Q: What surface does this nanobody cover on its target, a dihydroorotate dehydrogenase from Planctomycetota?

A: It covers a helical patch of valines, an aspartate and a tyrosine, along with nearby loops and a strand bearing glutamates. All structures and effects on binding described here are computed, with none measured in the laboratory.

Q: Here is the target: MKSERVGMSQPLYKLLSKREWQQVLETQVLEGFGVDLVDGFIHLSTADQVKETARLYFSGREDLMLVSVDSSCLEDTLRWEESRAGALFPHVYGMIPMSAMLGAEKLPLGVGGEHEFAF

And here is the starting nanobody: QGQLVESGGGLVQPGGSLRLSCADAGSFSDDSRFAWYRQAPGKERELVARIIIGGRKIYADFVKGRFTISRDNAKSTLYLQMNSLKPEDTAMYYCARIDIYNGEVEEYWGQGTRVTVSA

In silico complex, binder last:
Amino acid sequence: MKSERVGMSQPLYKLLSKREWQQVLETQVLEGFGVDLVDGFIHLSTADQVKETARLYFSGREDLMLVSVDSSCLEDTLRWEESRAGALFPHVYGMIPMSAMLGAEKLPLGVGGEHEFAF
Amino acid sequence: QGQLVESGGGLVQPGGSLRLSCADAGSFSDDSRFAWYRQAPGKERELVARIIIGGRKIYADFVKGRFTISRDNAKSTLYLQMNSLKPEDTAMYYCARIDIYNGEVEEYWGQGTRVTVSA
């Protein structure tokens, strides 16, 4: 399916603590944590954006999970809005069900003190 | 971190206007988040207005259309323009700066400025 669609189902990403991810596993839904509650939507990032998000807001954290989300499951609630430095970021006005999540992986700190991404 | 100092409160008749100011010793940026809260005697503190990431504004239902939150980054000052004031707007008004530190949301509040709306 995805190999034949250029850019139609690009994954989006959420950085969560291991504790936050455990809560999502228990409730089977992501309703937002921390700054999501302040801003009124769940913050997601593209692959190109998530590295800077980790560097700016999660520097040095050793308890992070990188959660991958299928954007095609979010058509009614996903909006692209100006955020950090005026760039467009994906924001979810609502909850993200577990069925929209493609996976969750530990996001370790690398040798240089920045988090290591597979991409 | 920096000190927040509210000013501009006072006694005003119903239908009147006030402009609250909040000076922050720290620097403002377009990525900064701010809020005005209020607390009437015997009631819980409640959100009045918020500027979130990207400059978007959120207003509580009870003040929409009458109050305007704004900021002047060059002066590191947050404002709340309050028009068409009603007796139920009588409260202590607090400004807040919302920062993210190591993935955690932190709020800094001032000591407040009193607004009294009475016939």
């Amino acid at each position: 399916m995805k190999s034949e669609r250029v850019g139609m189902s690009q994954p989006l990403y959420k950085l969560l603590s291991k504790r936050e991810w455990q809560q999502v596993l228990e409730t089977q839904v992501l309703e937002g944590f921390g700054v999501d509650l302040v801003d009124g939507f769940i913050h997601l990032s593209t692959a190109d954006q998530v590295k800077e998000t980790a560097r700016l807001y999660f520097s040095g954290r050793e308890d992070l999970m990188l959660v991958s989300v299928d954007s095609s499951c979010l058509e009614d609630t996903l909006r692209w809005e100006e955020s950090r430095a005026g760039a467009l970021f994906p924001h979810v006005y609502g909850m993200i069900p577990m069925s929209a999540m493609l996976g969750a992986e530990k996001l370790p700190l690398g040798v240089g003190g920045e988090h290591e991404f597979a991409f | 971190q920096g000190q927040l100092v509210e000013s501009g409160g006072g006694l005003v008749q119903p239908g009147g206007s006030l402009r609250l100011s909040c000076a922050d010793a720290g620097s403002f940026s377009d990525d900064s988040r701010f809020a005005w809260y209020r607390q009437a005697p015997g009631k819980e503190r409640e959100l009045v207005a918020r500027i979130i990431i990207g400059g978007r504004k959120i207003y509580a239902d009870f003040v929409k259309g009458r109050f305007t939150i704004s900021r002047d980054n060059a002066k590191s000052t947050l404002y709340l323009q309050m028009n068409s004031l009603k007796p139920e707007d009588t409260a202590m008004y607090y400004c807040a700066r919302i920062d993210i530190y190591n993935g955690e949301v932190e709020e800094y509040w001032g000591q407040g400025t009193r607004v009294t709306v009475s016939a």

With each chain numbered sequentially, without an antibody scheme, how do they meet?

A: In the binder's CDR1, Arg33 forms a salt bridge with target Asp39. CDR2 runs from target Val38 to the strand around Glu81, while CDR3 lies over target Val35, Val38, Tyr57 and Arg61.

Q: How does the variant p.Ile52Phe + p.Arg56Lys, both in CDR2, fare?

A: It comes out far behind the start in the prediction. Originally, binder Ile52 rests against target Asp39 and Phe41, and Arg56 pairs with target Glu81 and hydrogen bonds to Tyr93. The variant cannot be placed reliably. Phenylalanine adds bulk and lysine offers less hydrogen bonding, but their effects cannot be separated.

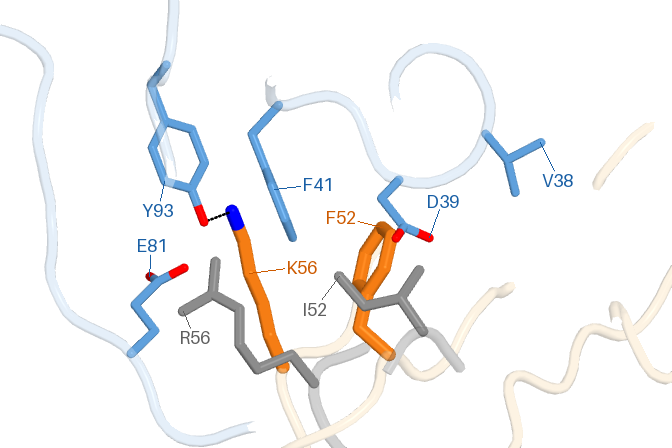
The swaps p.Ile52Phe + p.Arg56Lys, with old side chains gray, new ones orange, and target Val38, Asp39, Phe41, Glu81 and Tyr93 blue. Throughout, dashed lines are the polar contacts of just the one model drawn; the discussion ignores those that don't recur across predictions.

Q: What about p.Asn102Ser in CDR3?

A: The prediction is about level, so the start remains the current lead. Serine gives up asparagine's packing against target Arg61 but keeps the hydrogen bond to it. That bond comes from the binder's backbone, which may explain the tolerance.

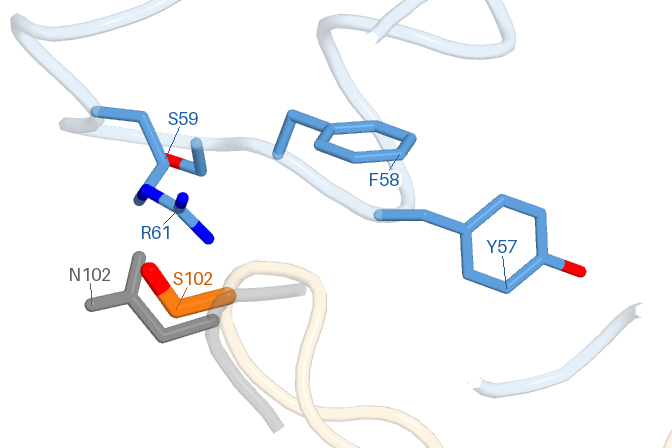
The swap p.Asn102Ser beside target Tyr57, Phe58, Ser59 and Arg61.

Q: And p.Ile98Thr, in the same loop?

A: It comes out behind and is dropped. Both side chains lie against target Val38, so the contacts alone do not explain it. Possibly the smaller, more polar threonine is a poorer partner for valine in this setting.

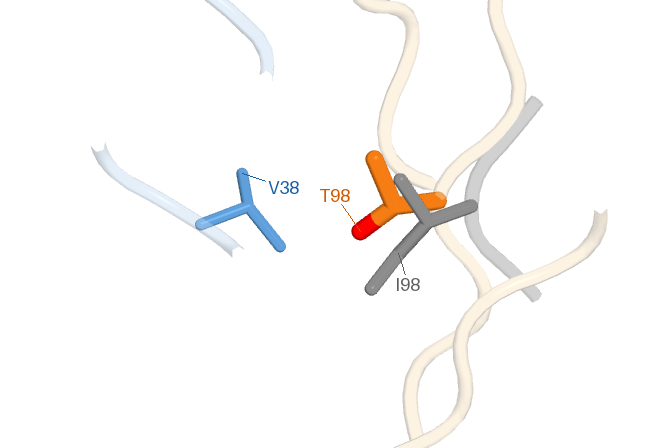
The swap p.Ile98Thr next to target Val38.

Q: What does p.Gly54Ala do in CDR2?

A: This variant comes out ahead in the prediction and becomes the current lead. Glycine only grazes target Glu82 and Ser83, whereas alanine settles against Ser83, suggesting that its methyl group fills a small gap. Elsewhere, binder Arg33 gains contact with target Val38 and binder Asn102 hydrogen bonds to the target's Ser59 backbone, though Ile100 leaves target Tyr57.

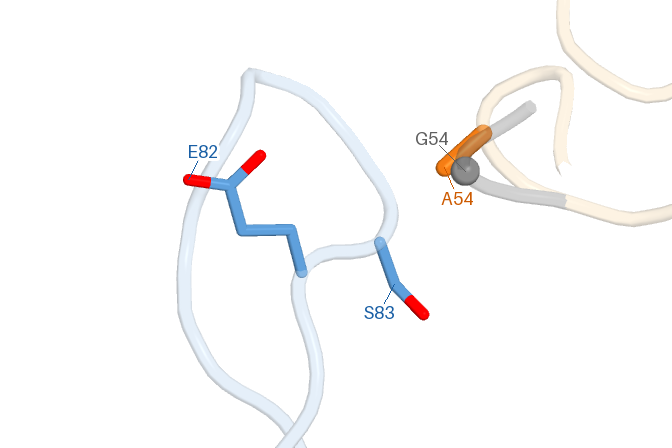
The swap p.Gly54Ala with target Glu82 and Ser83.

Q: How about p.Arg33Lys + p.Ile53Phe + p.Asn102Ser, one in each CDR?

A: The prediction puts it far behind the current lead. In the lead, Arg33 meets target Val38 and Asp39, Ile53 meets target Ser83, and Asn102 meets target Ser59 and Arg61. The variant has no dependable placement. Since the serine swap was neutral earlier, suspicion falls on the other two, without singling out either.

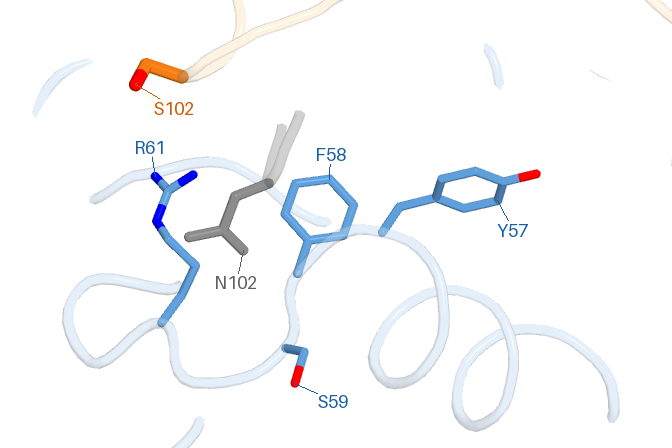
The swap p.Asn102Ser, laid onto the earlier design's pose, near target Tyr57, Phe58, Ser59 and Arg61.

Q: And p.Arg33Leu + p.Ile53Phe + p.Arg56Tyr, across CDR1 and CDR2?

A: It also lands far behind. Its position on the target is uncertain, but leucine and tyrosine cannot reproduce the arginines' salt bridges to target Asp39 and Glu81. Losing positive charge against an acidic surface is a plausible cause, as is the larger ring replacing Ile53 beside target Ser83.

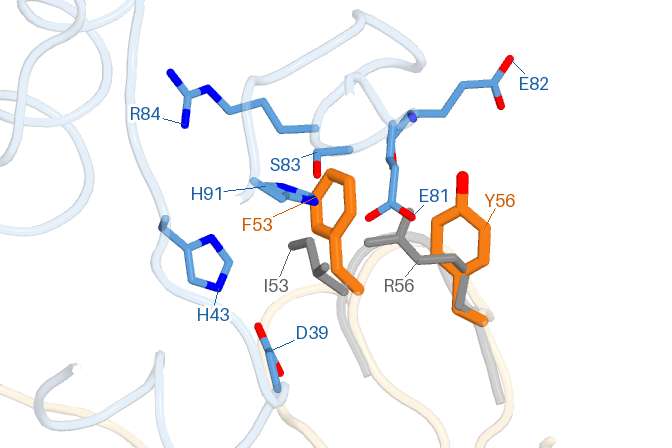
The swaps p.Ile53Phe + p.Arg56Tyr, laid onto the earlier design's pose, near target Asp39, Glu81, Glu82 and Ser83.

Q: What happens with p.Lys57Leu + p.Ile98Thr + p.Ile100Pro, in CDR2 and CDR3?

A: Together they come out ahead, and all three enter the current lead. Binder position 57 makes no lasting contact before or after, and Thr98 only brushes target Val38, where isoleucine packed. Pro100 lies against target Tyr57, whereas Ile100 lay against Val35, which binder Arg33 now reaches. Binder Asn102 loses its bond to target Ser59, and binder Glu104 ends up near target Glu20.

Proline may stiffen the loop and suit the aromatic ring, but no variant isolates it. Notably, the threonine swap fell behind alone, so being carried forward does not show that it helps.

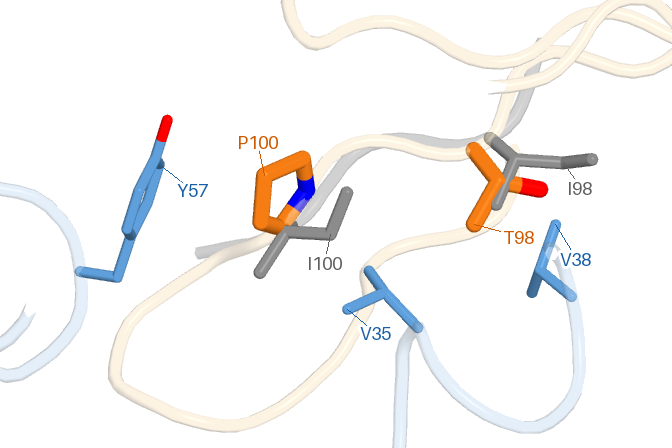
The swaps p.Ile98Thr + p.Ile100Pro with target Val35, Val38 and Tyr57.

Q: Where does p.Arg50Phe in CDR2 leave the design?

A: Far behind in the prediction. Phenylalanine still touches target Val38 but cannot donate arginine's hydrogen bond to its backbone. Neighboring contacts shift too: binder Ile53 leaves target Asp39, Ile52 gains target Phe41, and Arg56 trades its bond to target Glu82 for Tyr93. The rigid ring may unsettle the loop while supplying nothing in place of the bond.

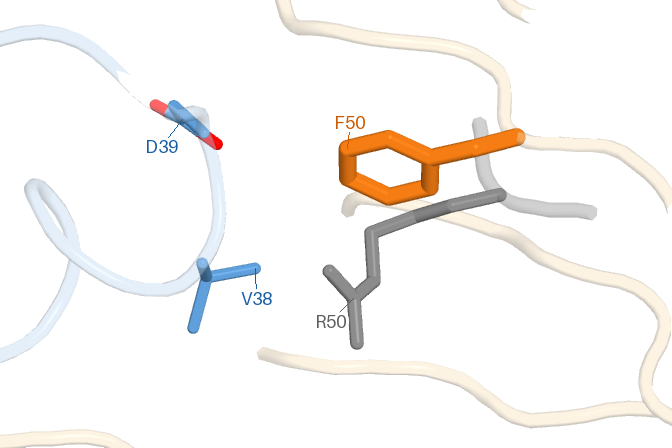
The swap p.Arg50Phe beside target Val38 and Asp39.

Q: What of p.Arg50Ser + p.Asn102Arg?

A: That variant roughly ties with the current lead and is not kept. Ser50 loses touch with target Val38, while Arg102 keeps the backbone bond to target Arg61 and adds hydrogen bonds to the backbone of Ser59 and Gly60. Binder Thr98 gains target Val38, and Pro100 loses target Tyr57. Gains may offset losses, or position 50 may simply accept a small residue more readily than a ring.

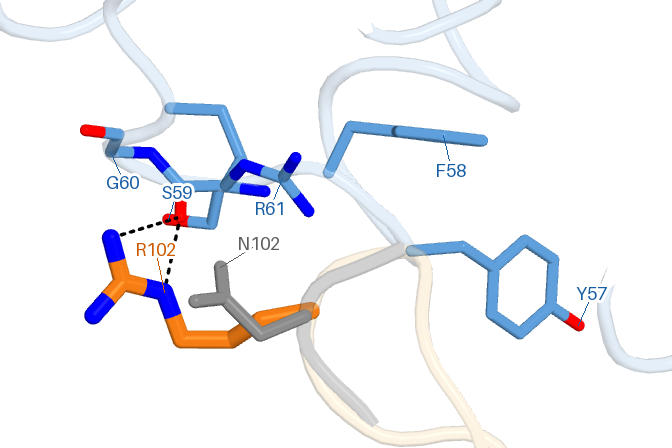
The swap p.Asn102Arg along target residues Tyr57 to Arg61.

Q: How does p.Asp31Arg in CDR1 turn out?

A: It comes out behind by a wide margin. In the current lead, Asp31 both hydrogen bonds to target Tyr57 and rests against it; with arginine, no trustworthy arrangement emerges. A long, positive side chain probably fits poorly where a short acid can accept a bond from tyrosine.

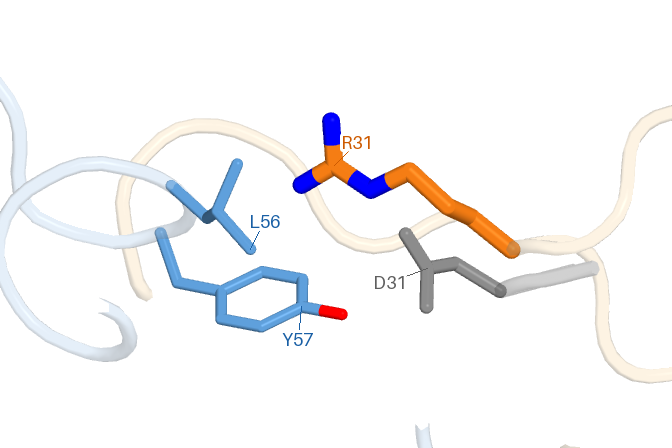
The swap p.Asp31Arg near target Leu56 and Tyr57.

Q: And p.Thr98Leu in CDR3?

A: The prediction places it far behind. Threonine just skims target Val38, and the leucine variant has no reliable fit to inspect. Isoleucine is accommodated here in earlier designs, so shape may matter more than greasiness: isoleucine and threonine branch next to the backbone, leucine farther out.

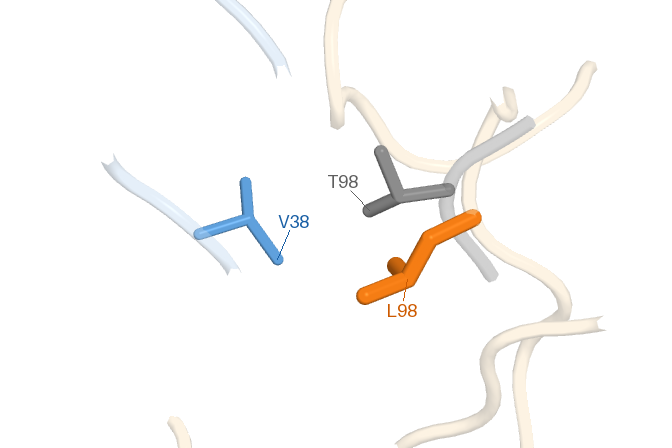
The swap p.Thr98Leu with target Val38.

Q: What comes of p.Ile53Phe + p.Pro100Val + p.Val105Phe, in CDR2 and CDR3?

A: This one trails the current lead heavily. Beforehand, Ile53 contacts target Asp39, Pro100 contacts target Tyr57, and Val105 contacts target Gly34 and Val35. Afterward, the complex is too uncertain to read. The added rings might crowd the interface, but although every variant with Phe53 so far falls far behind, none carries it alone.

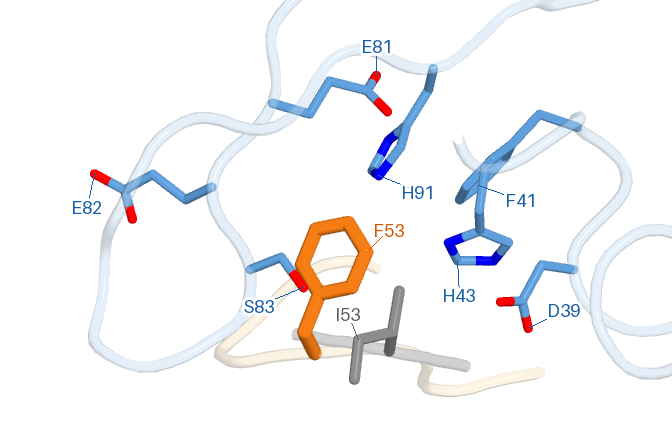
The swap p.Ile53Phe amid target residues including Asp39, Phe41, His43 and Ser83.

Q: How does p.Arg56Tyr + p.Asn102Gln compare?

A: It comes out behind in the prediction. Tyr56 still lies against target Glu81, but loses the salt bridge, the contact with target Phe41 and the hydrogen bond to the Glu82 backbone. Gln102 stops packing against target Arg61, yet bonds through its backbone to Arg61 and Tyr57. Given the earlier tolerance at position 102, losing Arg56 is the likelier cause.

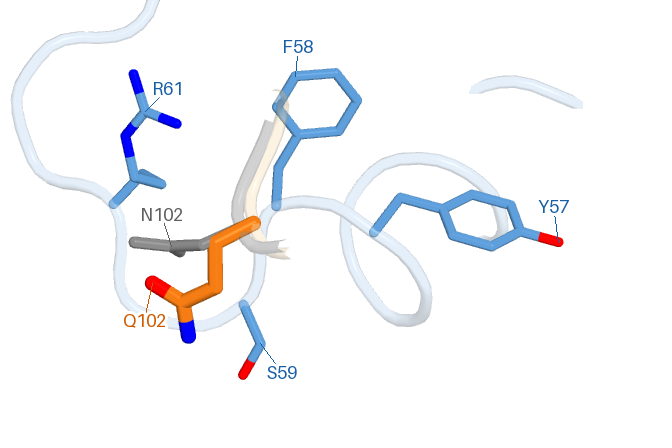
The swap p.Asn102Gln beside target Tyr57, Phe58, Ser59 and Arg61.

Q: And p.Ile52Asn + p.Ile58Glu + p.Asn102Tyr, again in CDR2 and CDR3?

A: That combination comes out far behind. Asn52 keeps contact with target Asp39 and adds Phe41, while binder Glu58 loses isoleucine's faint touch on Asp39. Tyr102 leans on target Ser59, with backbone bonds to Tyr57 and Arg61. Binder Arg56 loses its bond to target Glu82, but other contacts appear, so the pattern does not readily explain the drop. Placing polar and negative groups near target Asp39 may be costly.

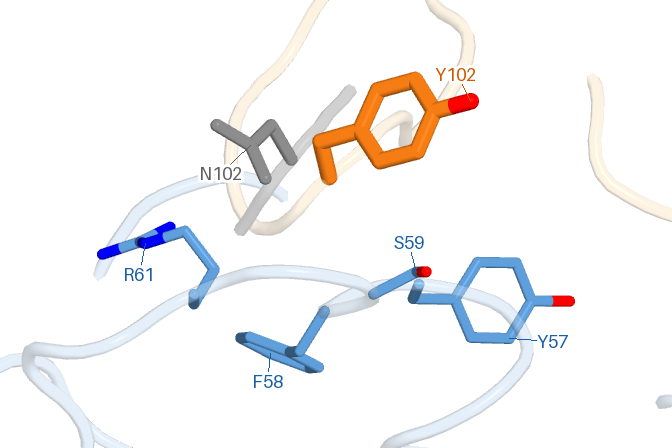
The swap p.Asn102Tyr with target Tyr57, Phe58, Ser59 and Arg61.

Q: What about p.Phe34Leu + p.Glu104Gly, in CDR1 and CDR3?

A: The pair comes out ahead in the prediction and joins the current lead. Binder Glu104 sat close to target Glu20, another negative charge; glycine removes that pairing and lightly touches target Gly34. Binder position 34 has no persistent target contact either way. Meanwhile, Ala54 gains target Glu82 and Ile53 leaves target Asp39. Relief of repulsion is a reasonable inference, though the leucine could contribute indirectly.

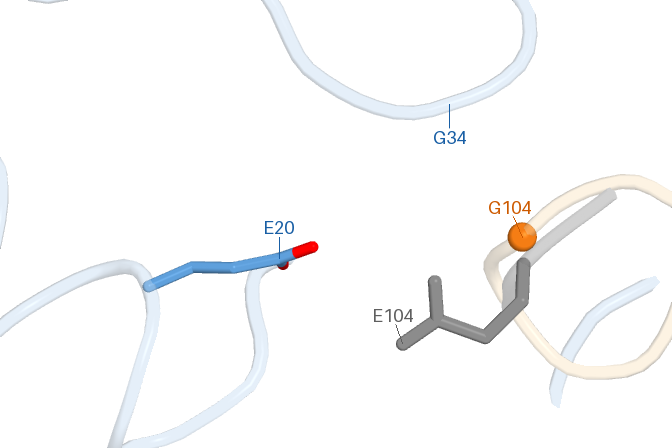
The swap p.Glu104Gly near target Glu20 and Gly34.

Q: How does p.Arg56Asn in CDR2 do?

A: It falls behind, leaving the current lead unchanged. Arginine packs and pairs with target Glu81 and hydrogen bonds to the Glu82 backbone, whereas asparagine holds no steady contact. This swap stands alone, so it supports a role for arginine's reach and charge here.

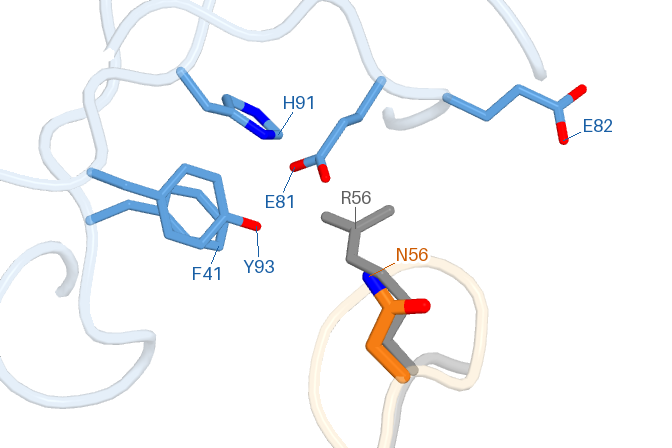
The swap p.Arg56Asn among target Phe41, Glu81, Glu82, His91 and Tyr93.

Q: Which design is best overall?

A: The one carrying p.Phe34Leu + p.Gly54Ala + p.Lys57Leu + p.Ile98Thr + p.Ile100Pro + p.Glu104Gly. It comes out far ahead of the start in the prediction, with a confidently modelled interface.

Its sequence is: QGQLVESGGGLVQPGGSLRLSCADAGSFSDDSRLAWYRQAPGKERELVARIIIAGRLIYADFVKGRFTISRDNAKSTLYLQMNSLKPEDTAMYYCARTDPYNGGVEEYWGQGTRVTVSA

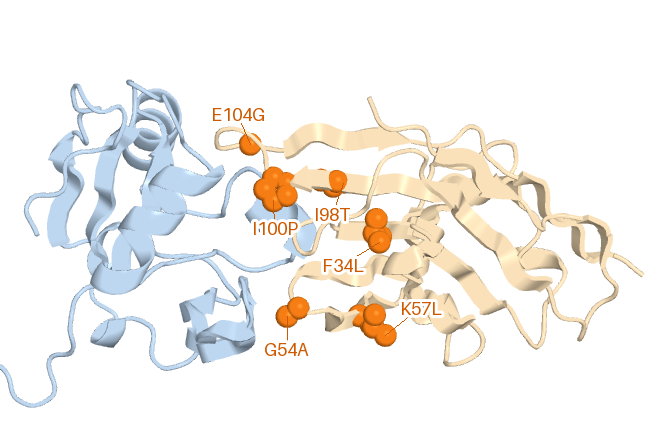
The whole final complex, with the target pale blue, the binder pale orange, and side chains that differ from the start as orange spheres.

Q: So what does this target want from a binder?

A: The predictions favor arginines facing its acids: binder Arg56 at target Glu81, and Arg33 at target Asp39, though Arg33 is never swapped alone. They favor Asp31 against target Tyr57, with Pro100 alongside. Compact nonpolar side chains supply much of the packing: Ala54 and Ile53 at the target's Glu82 and Ser83, Ile52 at its Asp39, and Val105 over its Gly34 and Val35. Binder positions 102 and 103 hold target Arg61 and Tyr57 largely through the backbone, leaving some freedom in the side chain at 102.

The predictions disfavor phenylalanine in place of binder Arg50, leucine at 98, arginine at 31 and an uncharged replacement at 56. More tentatively, since the evidence comes from combined swaps, they favor keeping aromatic rings out of binder positions 52, 53 and 105, and keeping negative charge away from target Glu20 and Asp39.